# Side-chain changes in a minibinder against a Paracoccaceae host attachment protein

The target was the host attachment protein from Paracoccaceae.

Target sequence: MRLPNKAGVIVADGEKYLVLRNHGEGFRIDLRVEETRSEPNPSHSAELGSDRPGRFPRPASSARETVEETDWKRLAKEVFATSLAEHVNRAVKGGDFKKLVIVADARTLGVLRSRFDDRARSAILHEIEGDYTRHTLPDITTMLNRAE

Starting binder sequence: QAEKAAEEVLEAIDAIIELLYELFFKIQRKFKKNKGASGPDRKIEKRRLEILYYLFQYLLEEKRRIEEEEEREKKKKKKKKRKKKKGKKKKKQ

Modelled complex:
């Protein structure tokens, strides 16, 4: 994609985000990190969700504790994503970003979309689904170049 | 004057939301450290997380409501200003 100079790129999931700045222009993308934030969430392997109940054998013990932990992980991810959206709203209002690209997993994008104000929405060039928080800057740059 | 008062309320709400965010994750970290513990202390921490979550969501919704009211009041003031410039007088009987 073409990316303006000084455009922001927010790369997020439910526990971590990167704020990147494009120092290049057009098709020559040059991303540099401006900010990182991580919250300590219980997010080590998220293999158990409530997305598909009843398909897996259930362990005989601790099923209630497993469900409660999954609920708190989800709520914590929602609070984190909501706070990110409010941070973006303030940053756009304050003039820190004129144009933005948002890269996040589907659940995080859903929360962000519900919380962006009109100014932030107007500044967003693209929303890209994917969790790239653990990818390198060259990998993220390659992904952006493939996106239209 | 009314715009300044609404702006001050929104700033106060933002400060409270930030505090609730910090408290939520502070208690959530403590809740994780006590994962193997049982008894009333863990139940209290869970209840506190629930309260902080709902207060956080409630204040965000209240902020949105206030912002929408401010936009409506701005539109009303613009329409009233335009009517005064046209010099139209309305009589009601």
């Amino acid at each position: 994609m073409r990316l303006p100079n000084k455009a922001g790129v927010i790369v997020a999931d439910g526990e971590k985000y990167l704020v990147l700045r494009n120092h290049g222009e057009g098709f020559r993308i040059d991303l540099r990190v401006e900010e990182t934030r991580s919250e300590p969430n219980p997010s080590h392997s998220a293999e158990l969700g409530s997305d598909r109940p009843g398909r897996f054998p259930r362990p005989a013990s601790s099923a209630r504790e497993t469900v409660e932990e999954t609920d708190w992980k989800r709520l914590a991810k929602e609070v984190f994503a909501t706070s990110l959206a409010e941070h973006v709203n303030r940053a756009v209002k304050g003039g820190d970003f004129k144009k933005l690209v948002i890269v996040a997993d589907a659940r995080t994008l859903g929360v962000l979309r519900s919380r962006f104000d009109d100014r932030a929405r107007s500044a967003i060039l693209h929303e890209i689904e994917g969790d790239y928080t653990r990818h390198t800057l060259p990998d993220i740059t390659t992904m952006l170049n493939r996106a239209e | 004057q009314a715009e300044k008062a609404a702006e001050e309320v929104l700033e106060a709400i933002d400060a409270i939301i930030e505090l609730l965010y910090e408290l939520f994750f502070k208690i959530q970290r403590k809740f994780k450290k006590n994962k193997g513990a049982s008894g009333p202390d863990r139940k209290i921490e869970k209840r506190r997380l629930e309260i902080l979550y709902y207060l956080f969501q409630y204040l965000l919704e209240e902020k949105r409501r206030i912002e929408e009211e401010e936009e409506r009041e701005k539109k009303k003031k613009k329409k009233k200003k335009r009517k005064k410039k046209k010099g139209k007088k309305k009589k009601k009987q």

All structures and binding outcomes were computed predictions, and none was tested by experiment.

## Step 1. L49F/F56Y

The L49F/F56Y variant gave a loss in predicted affinity against the starting design. On the binder's second helix, L49 had rested against target W72, and F56 against target V79 and T82. The variant could not be placed reliably on the target, so its contacts were unknown, and neither change could be singled out.

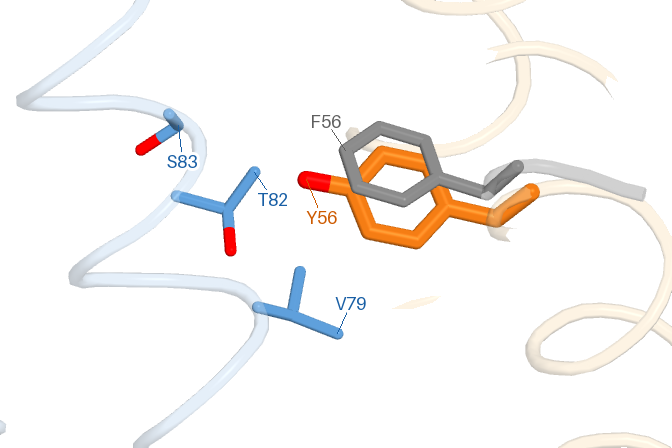
F56Y beside target V79, T82 and S83, with the old side chain in gray, the new one in orange and target residues in blue. In every panel, a dashed line is a polar contact in that particular model; the discussion ignores those that don't recur across predictions.

## Step 2. F24L

The F24L substitution greatly reduced predicted affinity for the target. F24, on the binder's first helix, had covered target A76 and V79, whereas the leucine variant yielded no dependable binding arrangement. This hydrophobic patch may need the reach and broad face of an aromatic ring.

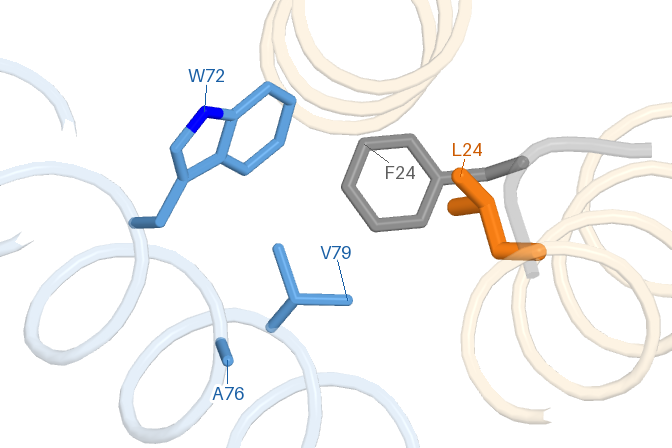
F24L beside target W72, A76 and V79.

## Step 3. F56L/L60P

The F56L/L60P variant was predicted to bind about as tightly as the running best, and was not kept. Binder L56 only grazed target V79 and T82, where phenylalanine had packed. Further along the second helix, P60 retained the leucine's contact with target E86 but lost T82 and R115. Binder R64 gained a hydrogen bond to the target R115 backbone, and binder E67 a salt bridge to target K93, perhaps offsetting the thinner packing.

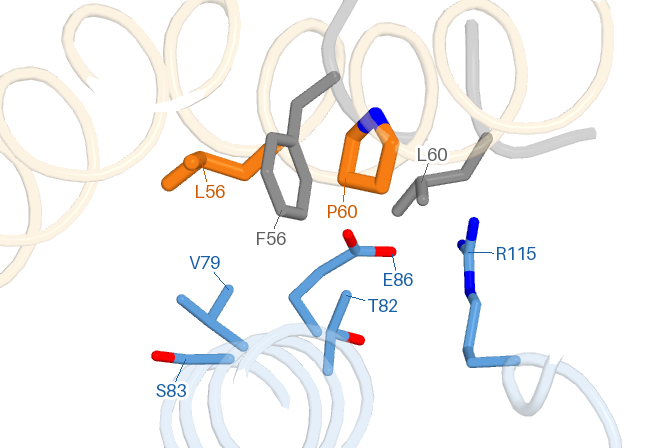
F56L/L60P with target V79, T82, S83, E86 and R115.

## Step 4. Y53L

The Y53L variant showed reduced predicted binding. Y53, on the binder's second helix, had lain across target L75, E78 and V79 and hydrogen-bonded to E78. The modelled complex with leucine was too uncertain to read, but loss of the ring, the hydroxyl or both was a plausible cause.

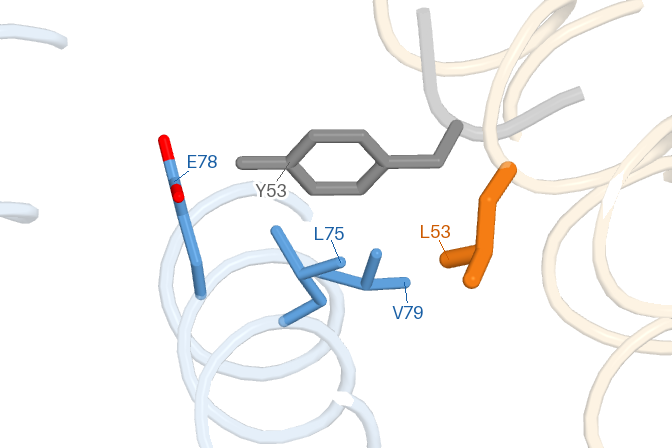
Y53L near target L75, E78 and V79.

## Step 5. F31L/E71D

The F31L/E71D variant probably bound better, according to the prediction, and became the running best. L31, on the binder's first helix, met target W72 as phenylalanine had, while binder position 71 made no persistent contact before or after. Binder R42 replaced K35 in a salt bridge with target E69, and binder Y21 lost its contacts with target R37. These exchanges did not clearly explain the gain, and neither change was tested alone.

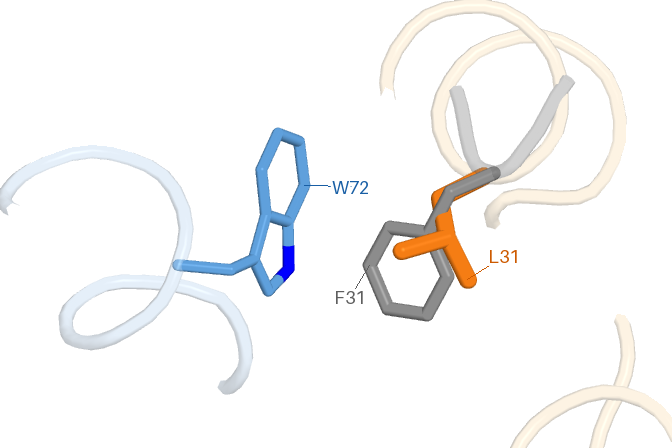
F31L beside target W72, with the old binder superimposed on the new pose.

## Step 6. Y21G/E50A

With Y21G/E50A in place, the binder underperformed the running best in predicted binding. Y21, on its first helix, had contacted target V79, F80 and S83, and glycine kept none of this. Position 50, on its second helix, had no lasting contact in either form. The binder also moved, separating its F25 from target A76 and its L31 from target W72. Losing the ring seemed the likelier cause, although it was not isolated.

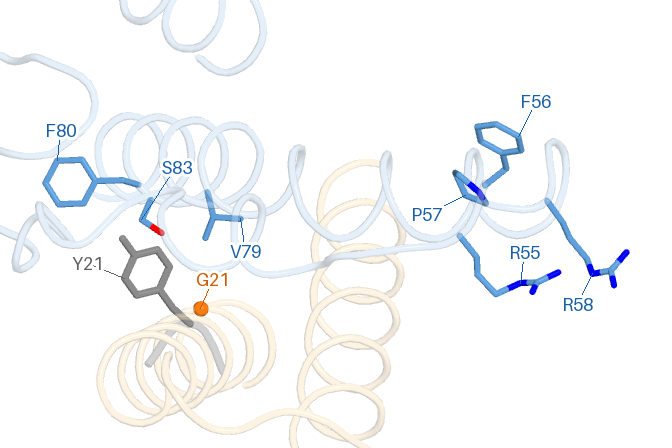
Y21G with nearby target residues, including V79, F80 and S83.

## Step 7. Y21F/K35A

Y21F/K35A led to a loss in predicted affinity. Binder F21 preserved the tyrosine's contacts with target V79, F80 and S83, and binder loop position 35 had no stable partner before or after. The binder settled differently, bringing its R29 against target N41, but the contacts did not account for the loss.

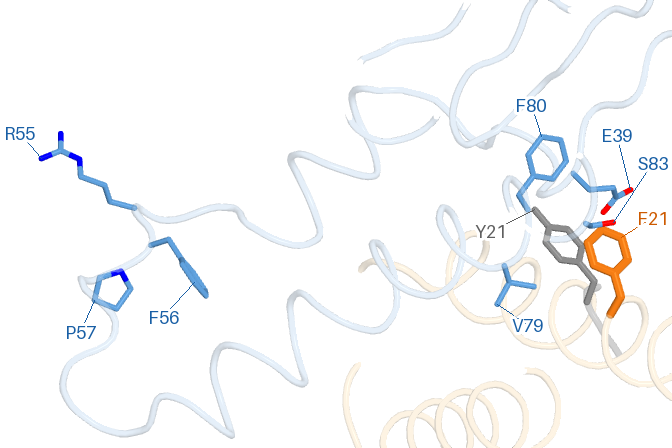
Y21F from Y21F/K35A, with target residues including E39, V79, F80 and S83.

## Step 8. Y21F

The Y21F substitution by itself reduced predicted affinity. Binder F21 still met target V79, F80 and S83, and also reached R37. As the binder repositioned, its Q28 and K32 gained polar contacts with target E39, but its K46 lost a salt bridge to target E69 and its L49 left target W72. The cost of removing the hydroxyl may therefore have arisen elsewhere in the interface.

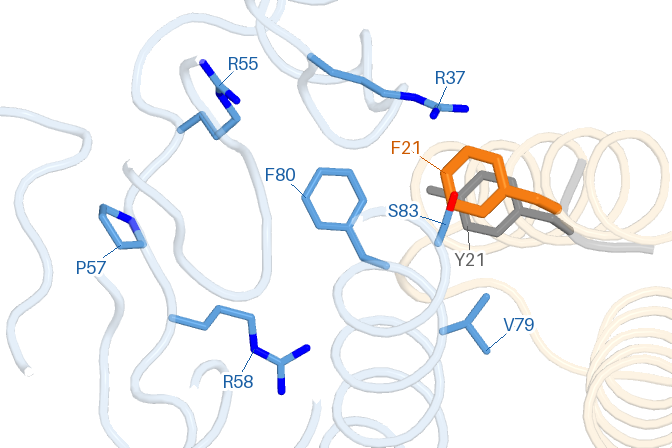
Y21F with target residues including R37, V79, F80 and S83.

## Step 9. Y21F/K35P

The Y21F/K35P variant was expected to bind less tightly than the running best. Binder F21 again added target R37 to its neighbours, and proline in the loop, like lysine, did not consistently engage the target. In the altered orientation, binder R29 met target N41, binder K32 paired with target E39, and binder K46 lay against target W72. These added contacts left the decline unexplained.

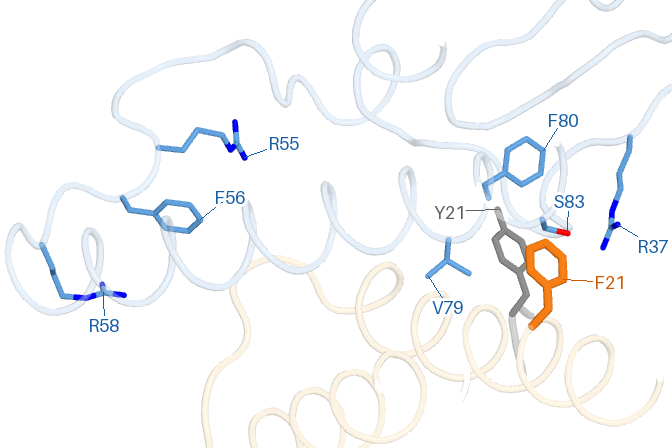
Y21F from Y21F/K35P, with target residues including R37, V79, F80 and S83.

## Step 10. Y21F/Y53H

The Y21F/Y53H variant showed greatly reduced predicted binding. The binder shifted, and its F21 kept target V79 and S83 but lost F80. Binder H53 touched only target L75, giving up the tyrosine's packing against E78 and V79 and its hydrogen bond to E78. The decline exceeded that of Y21F alone, suggesting that histidine, like leucine, was too short to replace Y53.

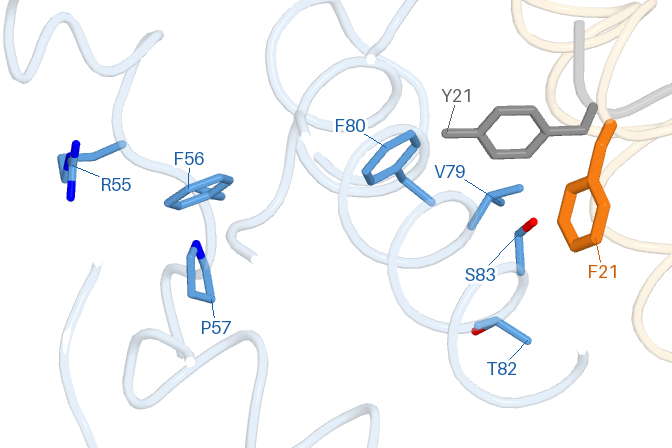
Y21F from Y21F/Y53H, with target residues including V79, F80, T82 and S83.

## Step 11. E50I/F56L

The E50I/F56L variant probably bound better, as modelled, and became the running best. Binder I50 brushed target L75, a nonpolar neighbour that glutamate had not engaged, and the smaller L56 kept target V79 while releasing T82. The binder adopted a new position in which its Y21 lay against target E86 and hydrogen-bonded to it. Binder F25 lost target A76, and binder K63 lost its salt bridge to E86. Either change, or both, could have produced the gain.

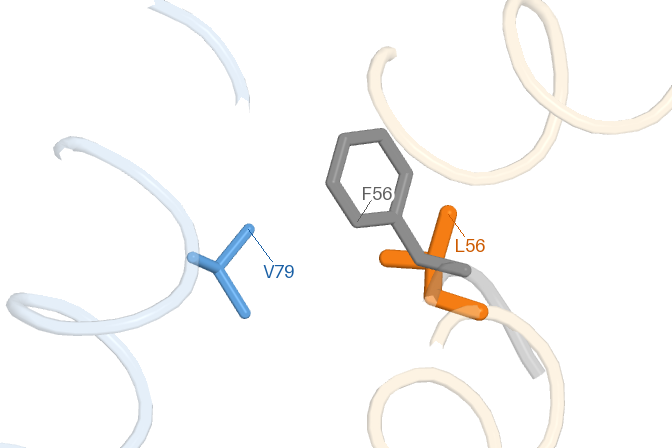
F56L beside target V79, with the old binder superimposed on the new pose.

## Step 12. R29I/L56I

With R29I/L56I in place, the binder roughly matched the running best in predicted binding, and the changes were dropped. I29, on its first helix, kept the arginine's contact with target P40 and added P42, while binder I56 lost the leucine's hold on target V79. Binder K32 gained a hydrogen bond to the target P40 backbone. Gains along this target loop may have balanced the loss on the target helix.

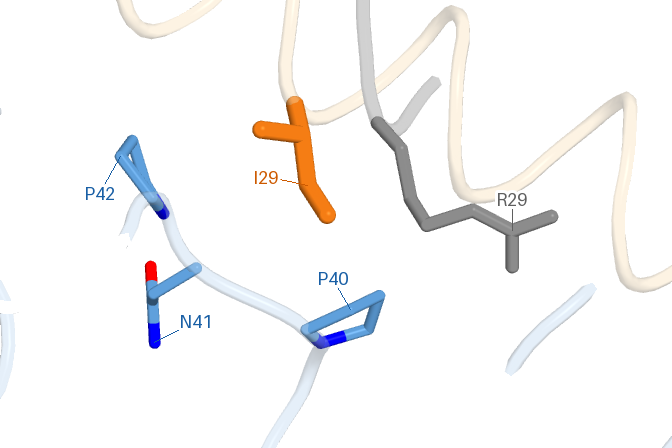
R29I beside target P40, N41 and P42.

## Step 13. F25Y/L56F

F25Y/L56F produced a large loss in predicted affinity. F25, on the binder's first helix, had sat against target V79 and F80, whereas tyrosine lay against E39 and P40, possibly because the hydrophobic site disfavored a hydroxyl. Binder F56 regained target T82. Target E86 left binder Y21 and paired again with binder K63, which also came near the like-charged target R90. The effects of the two changes could not be separated.

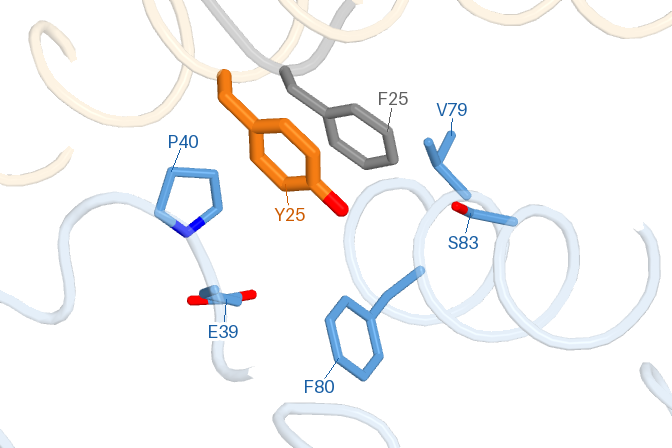
F25Y with target E39, P40, V79, F80 and S83.

## Step 14. R29Y/L60E

The R29Y/L60E substitutions sharply reduced predicted affinity. Binder Y29 met target N41 and P42 instead of P40. Binder L60 had lightly touched target T82, E86 and R115, whereas glutamate pressed a negative charge against E86. The binder moved, and its Y21 lost both packing and hydrogen bonding with E86. Charge repulsion was a plausible cause, although R29Y may have contributed.

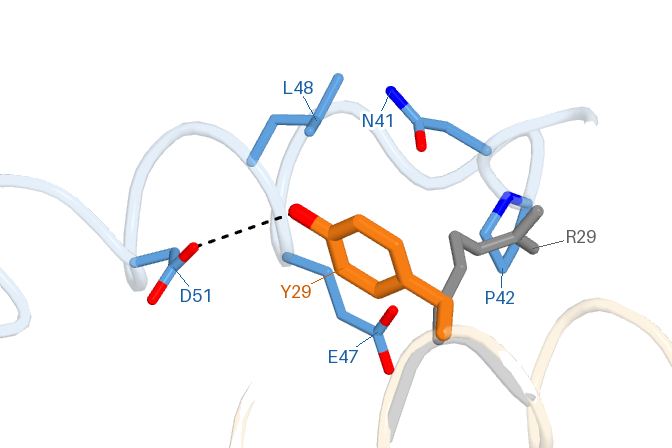
R29Y with target N41, P42, E47, L48 and D51, the old binder being superimposed on the new pose.

## Step 15. Y21F

Taken alone, Y21F was now predicted to tighten binding relative to the running best, and was kept. Binder F21 gave up the hydrogen bond to target E86, but still lay against V79, S83 and E86 and added T82. Salt bridges formed from binder E18 to target R90 and from binder E22 to target R37, although binder D14 approached the like-charged E86. The same change had been unfavorable in step 8, so the repositioning that accompanied E50I/F56L may have given the ring surroundings better suited to phenylalanine.

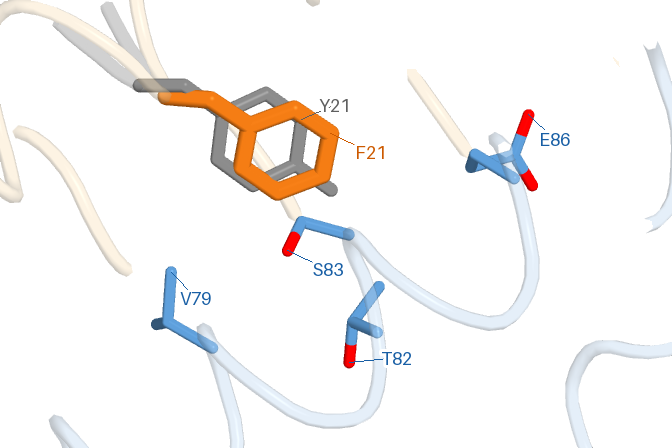
Y21F beside target V79, T82, S83 and E86.

## Final design

The best design came from step 15 and carried Y21F/F31L/E50I/F56L/E71D. Its predicted binding was far better than that of the starting design, and its interface was modelled with confidence.

Final binder sequence: QAEKAAEEVLEAIDAIIELLFELFFKIQRKLKKNKGASGPDRKIEKRRLIILYYLLQYLLEEKRRIEEEEDREKKKKKKKKRKKKKGKKKKKQ

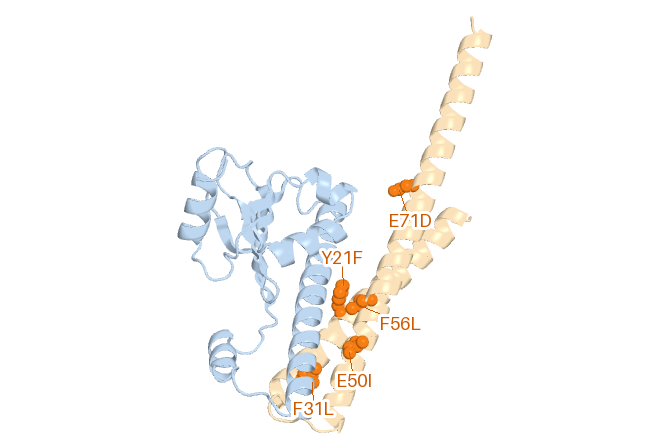
The final complex, with the target in pale blue, the binder in pale orange and side chains differing from the start as orange spheres.

## What the predictions favored

The predictions favored aromatic side chains around target V79: phenylalanine at binder positions 24 and 25, tyrosine at 53 to hydrogen-bond with target E78, and a ring at 21. There, phenylalanine surpassed tyrosine only once E50I/F56L was present. Aliphatic residues suited the flanks, with binder L31 and L49 against target W72 and binder L60 against E86 and R115, although L31, like I50 and L56, was only ever introduced alongside another change. Complementary charges lined the final interface, pairing binder E18, E22, R29 and K63 with target R90, R37, E39 and E86, respectively, and binder R42 and K46 with target E69.

The predictions argued against smaller side chains at binder positions 24 and 53. Less directly, because the evidence came from paired changes, they also disfavored glycine at 21, tyrosine at 25, the bulkier L49F/F56Y combination, and a negative charge at 60 beside target E86.